# Side-chain changes in an antibody Fv modelled against a Holliday junction resolvase

The target is a Streptomycetaceae Holliday junction resolvase, or one domain of it: MTRSNYARGRDLEHRVRSELREQGYEVLRTAGSKSKVDLVAIKPRQILFVQCKRSGALPPAEWNALWDLSAIAGAVPVLAEQLSRGRRYWRLTARKAIPGARQPMVELQLDELAGVPL

The starting binder is an antibody Fv: VH: EVQLLESGGGLVQPGGSLRLSCAASGFTFIEFKMSWVRQAPGKGLEWVSSIQAYSDNSYYADSVKGRFTISRDNSKNTLYLQMNSLRAEDTAVYYCARLGVRPINSNALETVWGQGTTVTVSS VL: QAVLTQPASLSASPGASASLTCTLRSGIYVEVKSIYWYQQKPGSPPQYLLRYLSDSNKQQGSGVPSRFSGSKDASANAGILLISGLQSEDEADYYCMIKKKPRTVFGGGTKLTVL

Predicted structure:
């Protein structure tokens, strides 16, 4: 039986929250499906705004909403992607101009990040 | 230039204690997780313990839990390993290391090893 | 089961290539792990060679020749260190490492002999 897209999305968010907590972040979840950010992850002098998308892609409106909110807060905008085995994390590096364009982002490895001040 | 220099190794009987030190220079010490890695004669590398940046949060290999304590003095740029209840299998060269950490905005990473200090546990 | 498995030894001729593997235990997926590689010569501490996560996220150690490179074989769940144009000075022990929260894990090491 195929699990619903809602259930699979919750599974991804739960996994990402768990992995962030394993790295020492305090993690807050946002309410509702319309949030610009799924998770807020906090370490000393470091805030991540994380959006979880199984496809690893965001349309420009959602991308730019995450980017702009992160800039306001001084947070790092992060996209969490589901792979066939595991998760991949991306730091957004610029606004996204058009649908289908390359996503301006660089890959992160969570377990490599020190408690580095902003 | 980043440098790590270990000291405090020596010969000790089983059940004894030693404290290792590692003097760090050339980087902002408090910003980095620090680790101890050991190597028994003729054997491979074994991670022993790590201590987080900015905190006292620490982690240990199962083989040393309850006997070893990692600590840091950020005002002296010094990492410590207190080793109690030593056993023959703790005989090794102990390396101070800054392993696998980087700023979130950079892919640049430098792993740094010390020269090592020898601990021999023998009757 | 060991978290990382490396062959104990490997031999190759000068000028040839050596492919050193680092196989991750089932349940840990090479696709999402940075694989760190270290070289160690007798009587010396280990030296950092490189880190490989992906072609877009990798780092060569300072002063490490470009004939050392990293890659992955996802079907084998393995990291790979490739050494091309082997020289006698490449004879050493080679260790892989990954981070597996809360631990750092090393492979058992591969002794490379250049004959």
């Amino acid at each position: 039986m195929t699990r619903s897209n809602y259930a699979r999305g919750r599974d991804l968010e739960h996994r990402v929250r768990s992995e962030l907590r394993e790295q020492g972040y305090e993690v807050l979840r946002t309410a509702g499906s319309k949030s610009k950010v799924d998770l807020v992850a906090i370490k000393p002098r470091q805030i991540l705004f994380v959006q979880c998308k199984r496809s690893g892609a965001l349309p420009p409106a959602e991308w730019n909403a995450l980017w702009d909110l992160s800039a306001i807060a001084g947070a790092v905008p992060v996209l969490a992607e589901q792979l066939s085995r595991g998760r991949r994390y991306w730091r957004l590096t610029a606004r996204k101009a058009i649908p289908g364009a390359r996503q301006p982002m660089v890959e992160l490895q969570l377990d490599e990040l020190a408690g580095v001040p902003l | 230039e980043v440098q790590l220099l270990e000291s405090g190794g020596g010969l000790v009987q089983p059940g004894g204690s030693l404290r290792l030190s590692c003097a760090a220079s050339g980087f902002t010490f408090i910003e980095f997780k620090m680790s101890w890695v050991r190597q028994a004669p003729g054997k491979g590398l074994e991670w022993v313990s790590s201590i987080q940046a900015y905190s006292d949060n620490s982690y240990y290999a199962d083989s040393v839990k309850g006997r070893f304590t990692i600590s840091r003095d950020n005002s002296k740029n010094t990492l410590y390993l207190q080793m109690n209840s030593l056993r023959a299998e703790d005989t090794a060269v102990y390396y101070c290391a800054r392993l696998g950490v980087r700023p979130i905005n950079s892919n640049a990473l430098e792993t740094v090893w010390g020269q090592g200090t020898t601990v021999t546990v023998s009757s | 089961q060991a978290v990382l498995t490396q062959p104990a030894s490997l031999s190759a001729s000068p000028g040839a290539s050596a492919s050193l593997t680092c196989t991750l235990r089932s349940g840990i997926y090479v696709e999402v792990k940075s694989i760190y590689w270290y070289q160690q010569k007798p009587g010396s501490p280990p030296q950092y060679l490189l880190r490989y996560l992906s072609d877009s996220n990798k780092q060569q150690g300072s002063g490490v020749p470009s004939r050392f490179s990293g890659s992955k074989d996802a079907s084998a769940n393995a990291g790979i260190l490739l050494i091309s144009g082997l020289q006698s000075e490449d004879e050493a022990d080679y260790y892989c490492m990954i981070k597996k929260k809360p631990r750092t894990v090393f492979g058992g090491g591969t002794k490379l002999t250049v004959l």

Binder residues carry the prefix H: or L: for the heavy or light chain, target residues carry none, and numbering is sequential along each chain. Every structure and binding outcome described here is computed rather than measured.

The site includes an acidic stretch near the target's C terminus, with Glu107, Asp111 and Glu112, followed by a nonpolar loop from Leu113 to Pro117. The Arg85 loop and the helical residues Glu22 and Gln23 also face the binder. Each round alters the template, the best design so far, and changes are carried forward only if they improve on it.

## Round 1: L:Ser34 to Thr and L:Arg51 to Tyr

L:Ser34 in CDR-L1 hydrogen-bonds to Glu112, and the framework residue L:Arg51 forms a salt bridge with it. With both changed, predicted association is disfavored relative to the template. The variant cannot be placed reliably, so its contacts are unknown, although losing the positive partner of Glu112 is a plausible cost.

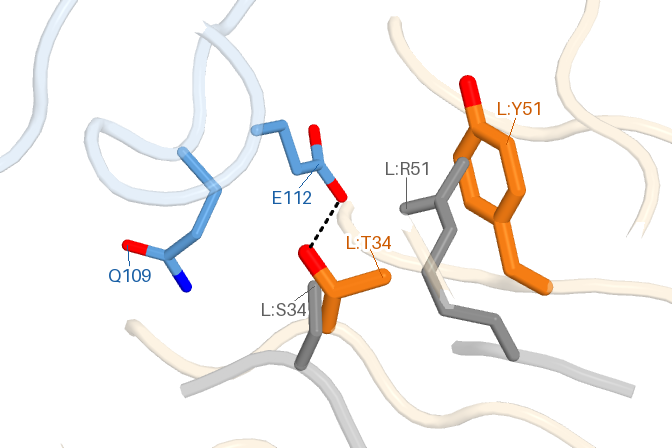
L:Ser34 to Thr and L:Arg51 to Tyr, with old side chains gray, new ones orange, and target residues Gln109 and Glu112 blue. Here and below, any dashes link polar atoms that lie close in one sampled model; the text follows the consensus of the predictions, so the two can differ.

## Round 2: L:Lys99 to Leu

L:Lys99 in CDR-L3 rests against Asp111 and hydrogen-bonds to its backbone. Per the model, leucine probably enhances recognition greatly, and it enters the template. It gives up the hydrogen bond but lies against both Asp111 and Glu112, while H:Val101 and L:Arg51 gain packing against Glu112. Despite the acidic surroundings, nonpolar fit seems to matter more here than charge.

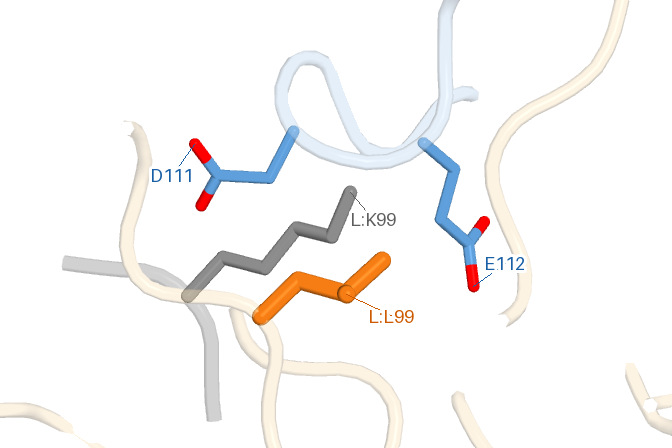
L:Lys99 to Leu, beside Asp111 and Glu112.

## Round 3: L:Glu31 to Trp

L:Glu31 in CDR-L1 forms a salt bridge with Arg85. Scoring the change suggests much poorer binding. Tryptophan lies against Leu83 instead, and Arg85 loses both the bridge and a hydrogen bond from L:Asn77. The hydrophobic contact apparently cannot replace these polar interactions.

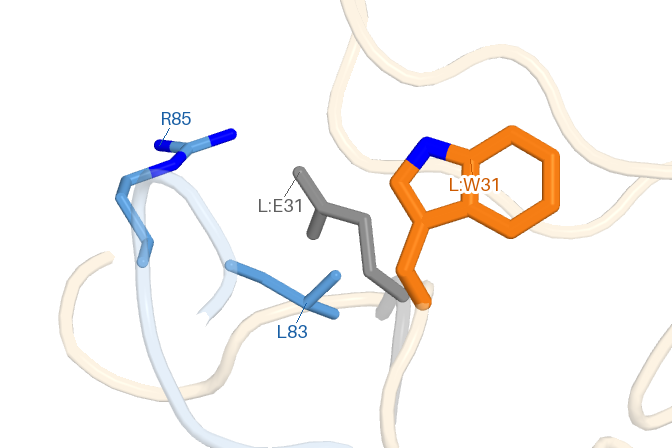
L:Glu31 to Trp, with Leu83 and Arg85.

## Round 4: H:Val101 to Ser and H:Arg102 to Gln

In CDR-H3, H:Val101 touches Glu112 and Ala114, and H:Arg102 pairs with both through backbone hydrogen bonds. The variant is predicted to engage the target about as tightly as the template, which is retained. Serine makes little contact, but glutamine keeps the backbone bonds and leans on Glu112. Main-chain pairing may matter more than either side chain.

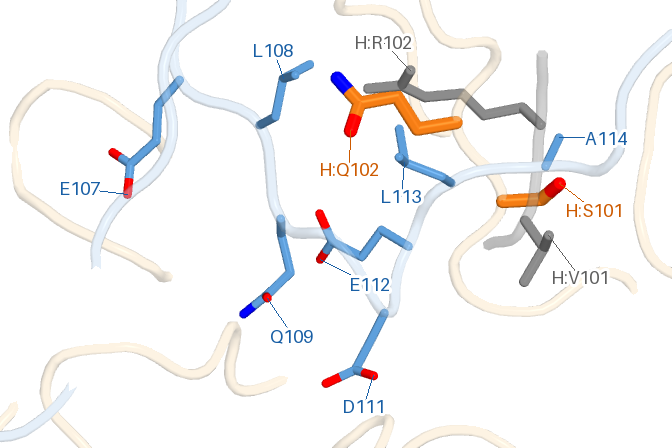
H:Val101 to Ser and H:Arg102 to Gln, near Glu112, Leu113 and Ala114.

## Round 5: L:Arg51 to Gln and L:Leu99 to Ile

L:Arg51 meets Glu112 through packing and a salt bridge, while L:Leu99 contacts Asp111 and Glu112. For the binder carrying both changes, modelled association is disfavored relative to the template. Isoleucine keeps leucine's partners, whereas glutamine scarcely reaches Glu112. The lost bridge is the likelier cause, though the changes are not separated.

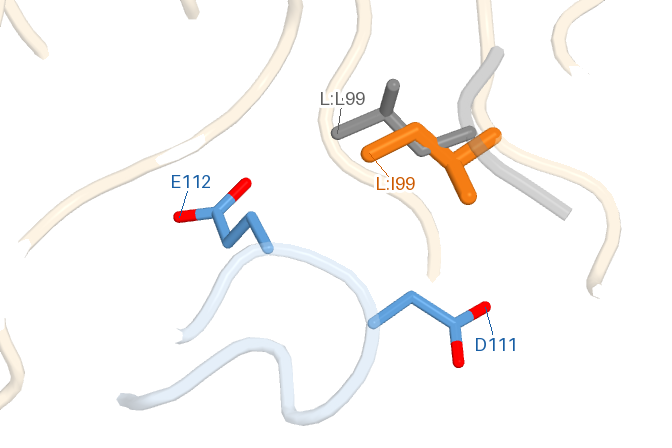
L:Leu99 to Ile, beside Asp111 and Glu112.

## Round 6: L:Leu53 to Ser and L:Pro102 to Leu

L:Leu53 in CDR-L2 sits against Glu107, and L:Pro102 in CDR-L3 has no consistent partner. Per the model, the pair probably enhances recognition, and both changes join the template. Serine only grazes Glu107 and Gln109, while the new leucine reaches Gln23. The gain could reflect this added packing, a more polar neighbor for Glu107, or both.

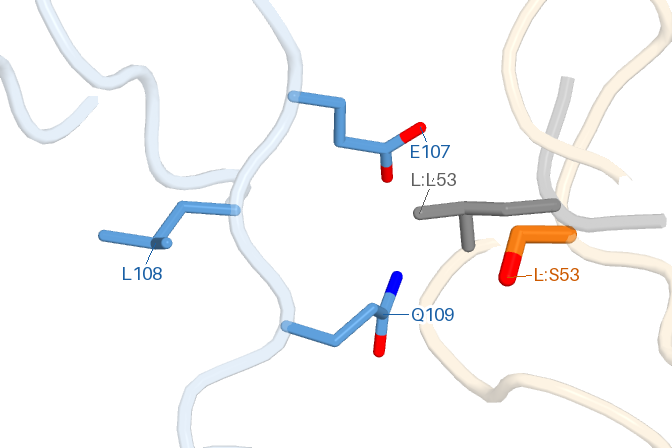
L:Leu53 to Ser, with Glu107, Leu108 and Gln109.

## Round 7: L:Lys101 to Tyr and L:Leu102 to Trp

These CDR-L3 neighbors rest on Glu22 and Gln23, respectively. Scoring the changes suggests essentially unchanged binding, and neither is kept. Tyrosine adds hydrogen bonds with Glu22 and Asp111, the latter involving backbone, but tryptophan finds no lasting contact. Gain and loss may cancel.

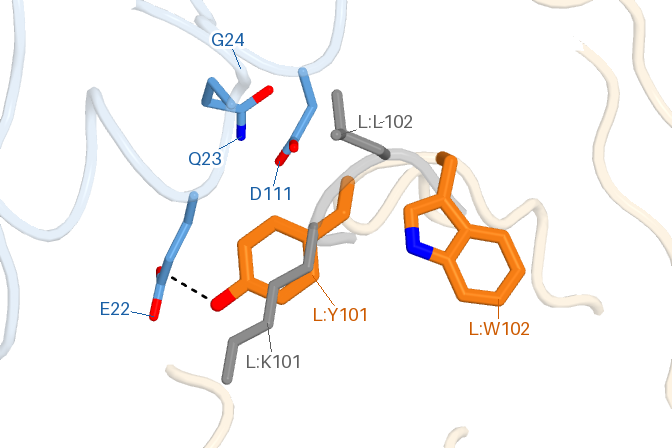
L:Lys101 to Tyr and L:Leu102 to Trp, near Glu22, Gln23 and Asp111.

## Round 8: L:Glu31 to Ile

In this template, L:Glu31 bridges to Arg85 and makes a backbone hydrogen bond with Arg88. The binder bearing isoleucine is expected to engage the target less tightly than the template does. Like tryptophan, isoleucine exchanges Arg85 for Leu83, which suggests that this position needs its carboxylate.

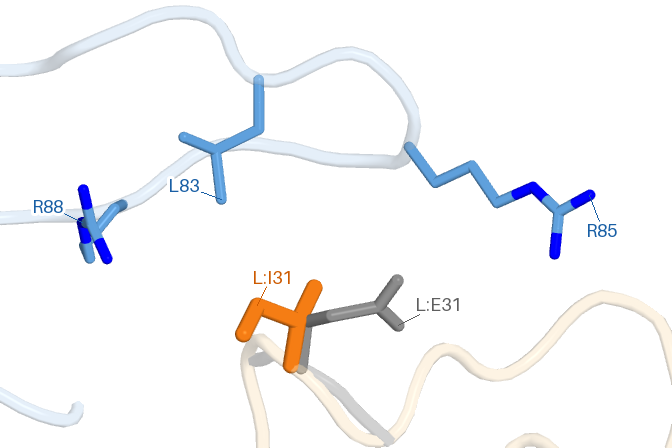
L:Glu31 to Ile, with Leu83, Arg85 and Arg88.

## Round 9: L:Arg51 to Lys

L:Arg51 both lies against Glu112 and pairs with its charge. With lysine, computed association is disfavored relative to the template. The salt bridge survives but the packing does not. Charge alone therefore seems insufficient, and arginine's broad, flat guanidinium group may fit the glutamate better.

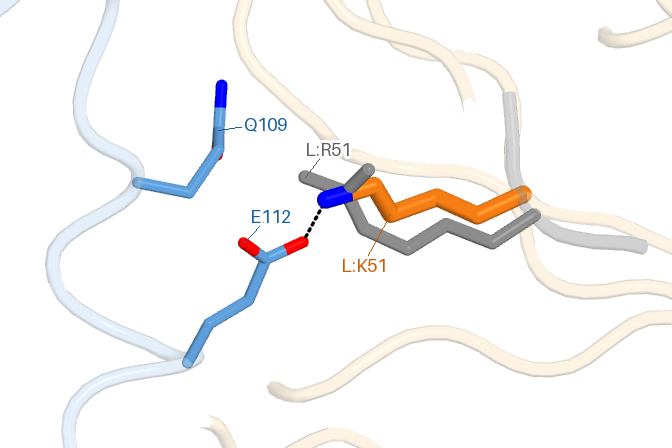
L:Arg51 to Lys, beside Gln109 and Glu112.

## Round 10: H:Val101 to Ala

H:Val101 now touches Glu112, Leu113 and Ala114. Per the model, alanine probably leaves recognition intact, and the template keeps valine. Alanine still reaches Glu112 and Ala114. As with the earlier serine, a smaller side chain appears sufficient.

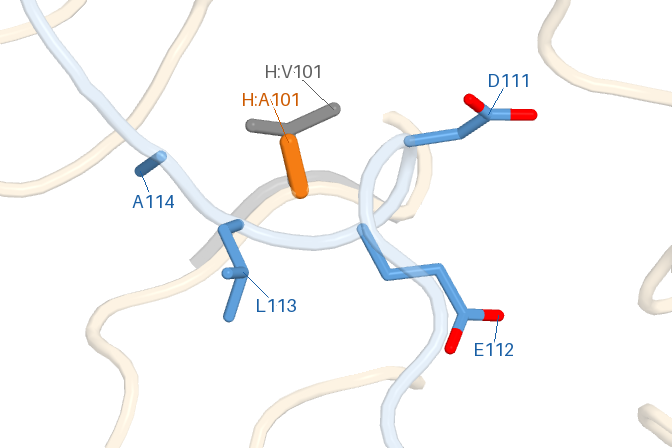
H:Val101 to Ala, with Asp111 through Ala114.

## Round 11: H:Asn105 to Trp and L:Val32 to Asn

H:Asn105 in CDR-H3 brushes Arg91 and Val116, while L:Val32 in CDR-L1 skims the Arg85 loop and Gln109. Scoring the pair suggests poorer binding. Tryptophan only grazes Arg45, and asparagine stays loosely against valine's neighbors. H:Ile104 loses touch with Val116, but it does so in round 10 without penalty, so the contacts leave this result unexplained.

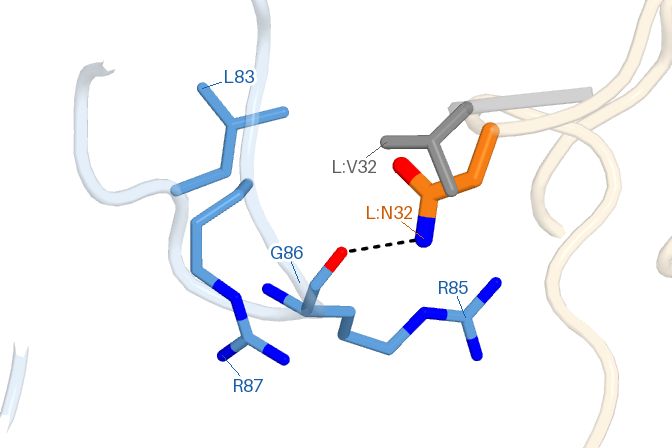
L:Val32 to Asn, near Leu83, Arg85, Gly86 and Arg87.

## Round 12: H:Glu31 to Asp and L:Tyr29 to Glu

H:Glu31 in CDR-H1 has marginal contact with Ala114 and Pro117, and L:Tyr29 in CDR-L1 lies against Arg85. The variant is predicted to engage the target far less tightly than the template does. Aspartate touches Val116, and L:Glu29 forms a salt bridge with Arg85 while L:Glu31 loses its own. The nearby light-chain carboxylates may compete for one arginine, although the heavy-chain change could also contribute.

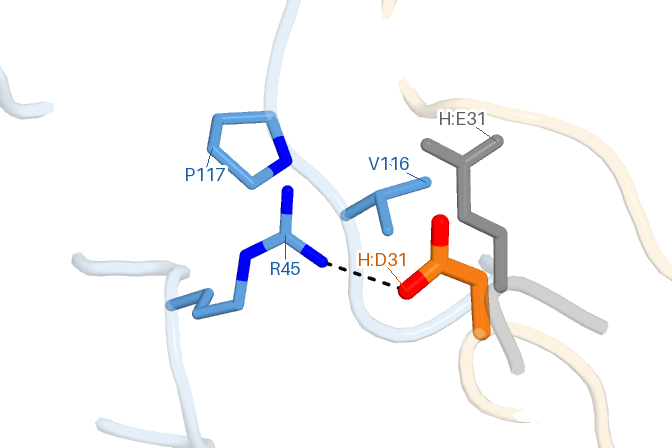
H:Glu31 to Asp, with Arg45, Val116 and Pro117.

## Round 13: H:Gln52 to Trp

H:Gln52 in CDR-H2 only just reaches Lys43. With tryptophan, predicted association is on par with the template, so glutamine stays. The ring settles against Ala114, a contact that seems to add little.

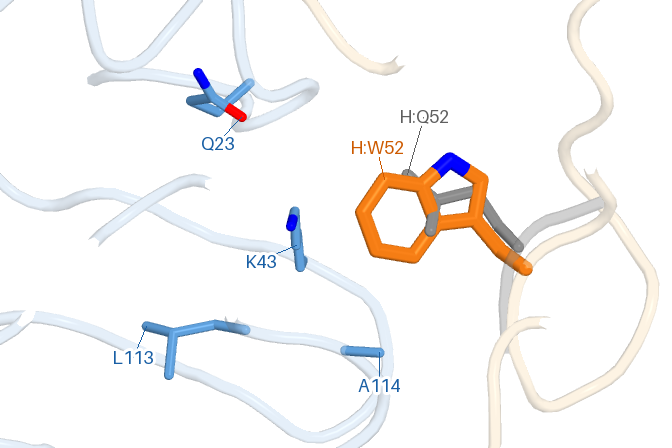
H:Gln52 to Trp, near Gln23, Lys43, Leu113 and Ala114.

## Round 14: H:Tyr54 to Asp and L:Tyr29 to Trp

H:Tyr54 in CDR-H2 contacts Arg45 and Gly115, and L:Tyr29 rests on Arg85. Per the model, these changes probably enhance recognition, and both enter the template. Aspartate sits against Pro44 and Gly115 and hydrogen-bonds to the Gly115 backbone. Tryptophan stays on Arg85, leaving the L:Glu31 bridge in place. The new bond or the broader aromatic face could each account for the gain.

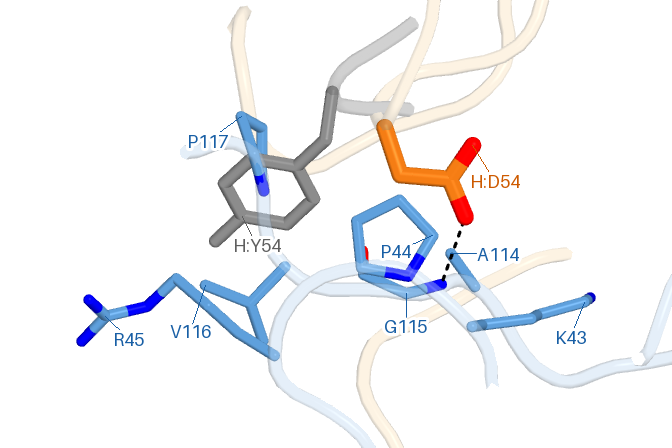
H:Tyr54 to Asp, with Pro44, Arg45 and Gly115.

## Round 15: H:Ile30 to Val and L:Ser34 to Lys

H:Ile30 in CDR-H1 brushes Pro117, and L:Ser34 hydrogen-bonds to Glu112. Scoring the changes suggests much poorer binding. Valine has no persistent contact, while lysine presses against Gln109 and Glu112 and forms a salt bridge with the latter as L:Arg51 loses its own. Much as in round 12, a new charge may displace a better-placed partner, though its effect is not isolated.

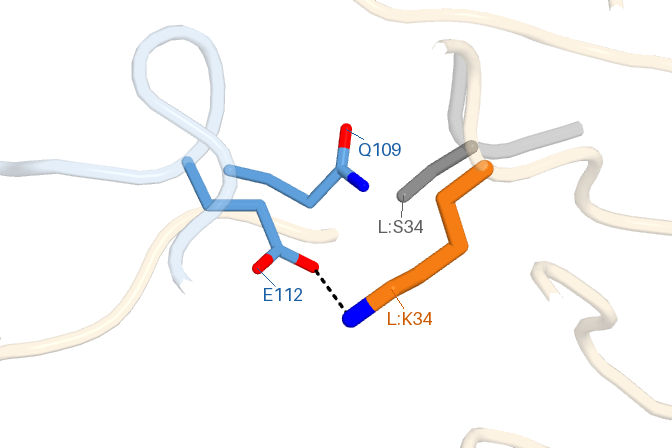
L:Ser34 to Lys, beside Gln109 and Glu112.

## Round 16: H:Arg102 to Ala and L:Leu99 to Phe

H:Arg102 makes main-chain hydrogen bonds with Glu112 and Ala114, and L:Leu99 covers Asp111 and Glu112. The variant is expected to engage the target about as tightly as the template, which is retained. All these contacts persist, suggesting that the first position works through its backbone and the second accepts a larger nonpolar group.

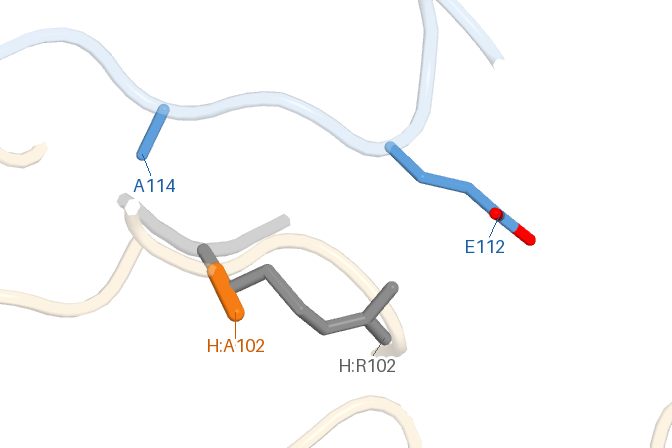
H:Arg102 to Ala, with Glu112 and Ala114.

## The resulting design and the target's preferences

The best design overall is: VH: EVQLLESGGGLVQPGGSLRLSCAASGFTFIEFKMSWVRQAPGKGLEWVSSIQADSDNSYYADSVKGRFTISRDNSKNTLYLQMNSLRAEDTAVYYCARLGVRPINSNALETVWGQGTTVTVSS VL: QAVLTQPASLSASPGASASLTCTLRSGIWVEVKSIYWYQQKPGSPPQYLLRYSSDSNKQQGSGVPSRFSGSKDASANAGILLISGLQSEDEADYYCMILKKLRTVFGGGTKLTVL

It carries L:Lys99 to Leu, L:Leu53 to Ser, L:Pro102 to Leu, H:Tyr54 to Asp and L:Tyr29 to Trp. Its interface is modelled with confidence, and its predicted binding is far better than that of the starting Fv.

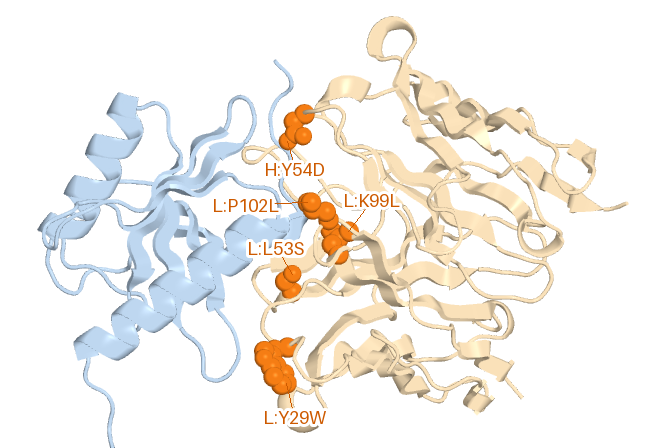
The whole final complex, with the target pale blue, the binder pale orange and side chains that differ from the start as orange spheres.

The predictions favor an interface centered on Glu112, with arginine at L:51, hydrogen bonds from L:Ser34 and L:Tyr36, and a nonpolar residue such as leucine at L:99. At Arg85, they favor glutamate at L:31 beside an aromatic ring at L:29. Serine at L:53 with leucine at L:102, and aspartate at H:54 with tryptophan at L:29, are supported only as pairs.

CDR-H3 supplies backbone hydrogen bonds and tolerates smaller side chains at H:101 and H:102. H:Ile104 against Val76, Leu108 and Leu113, and L:Lys33 bridging to Asp111, also belong to the modelled interface but are untested. The predictions disfavor trading the salt bridge at L:31 for hydrophobic contact, replacing L:Arg51 even with lysine, and adding a rival charge where Glu112 or Arg85 already has a partner.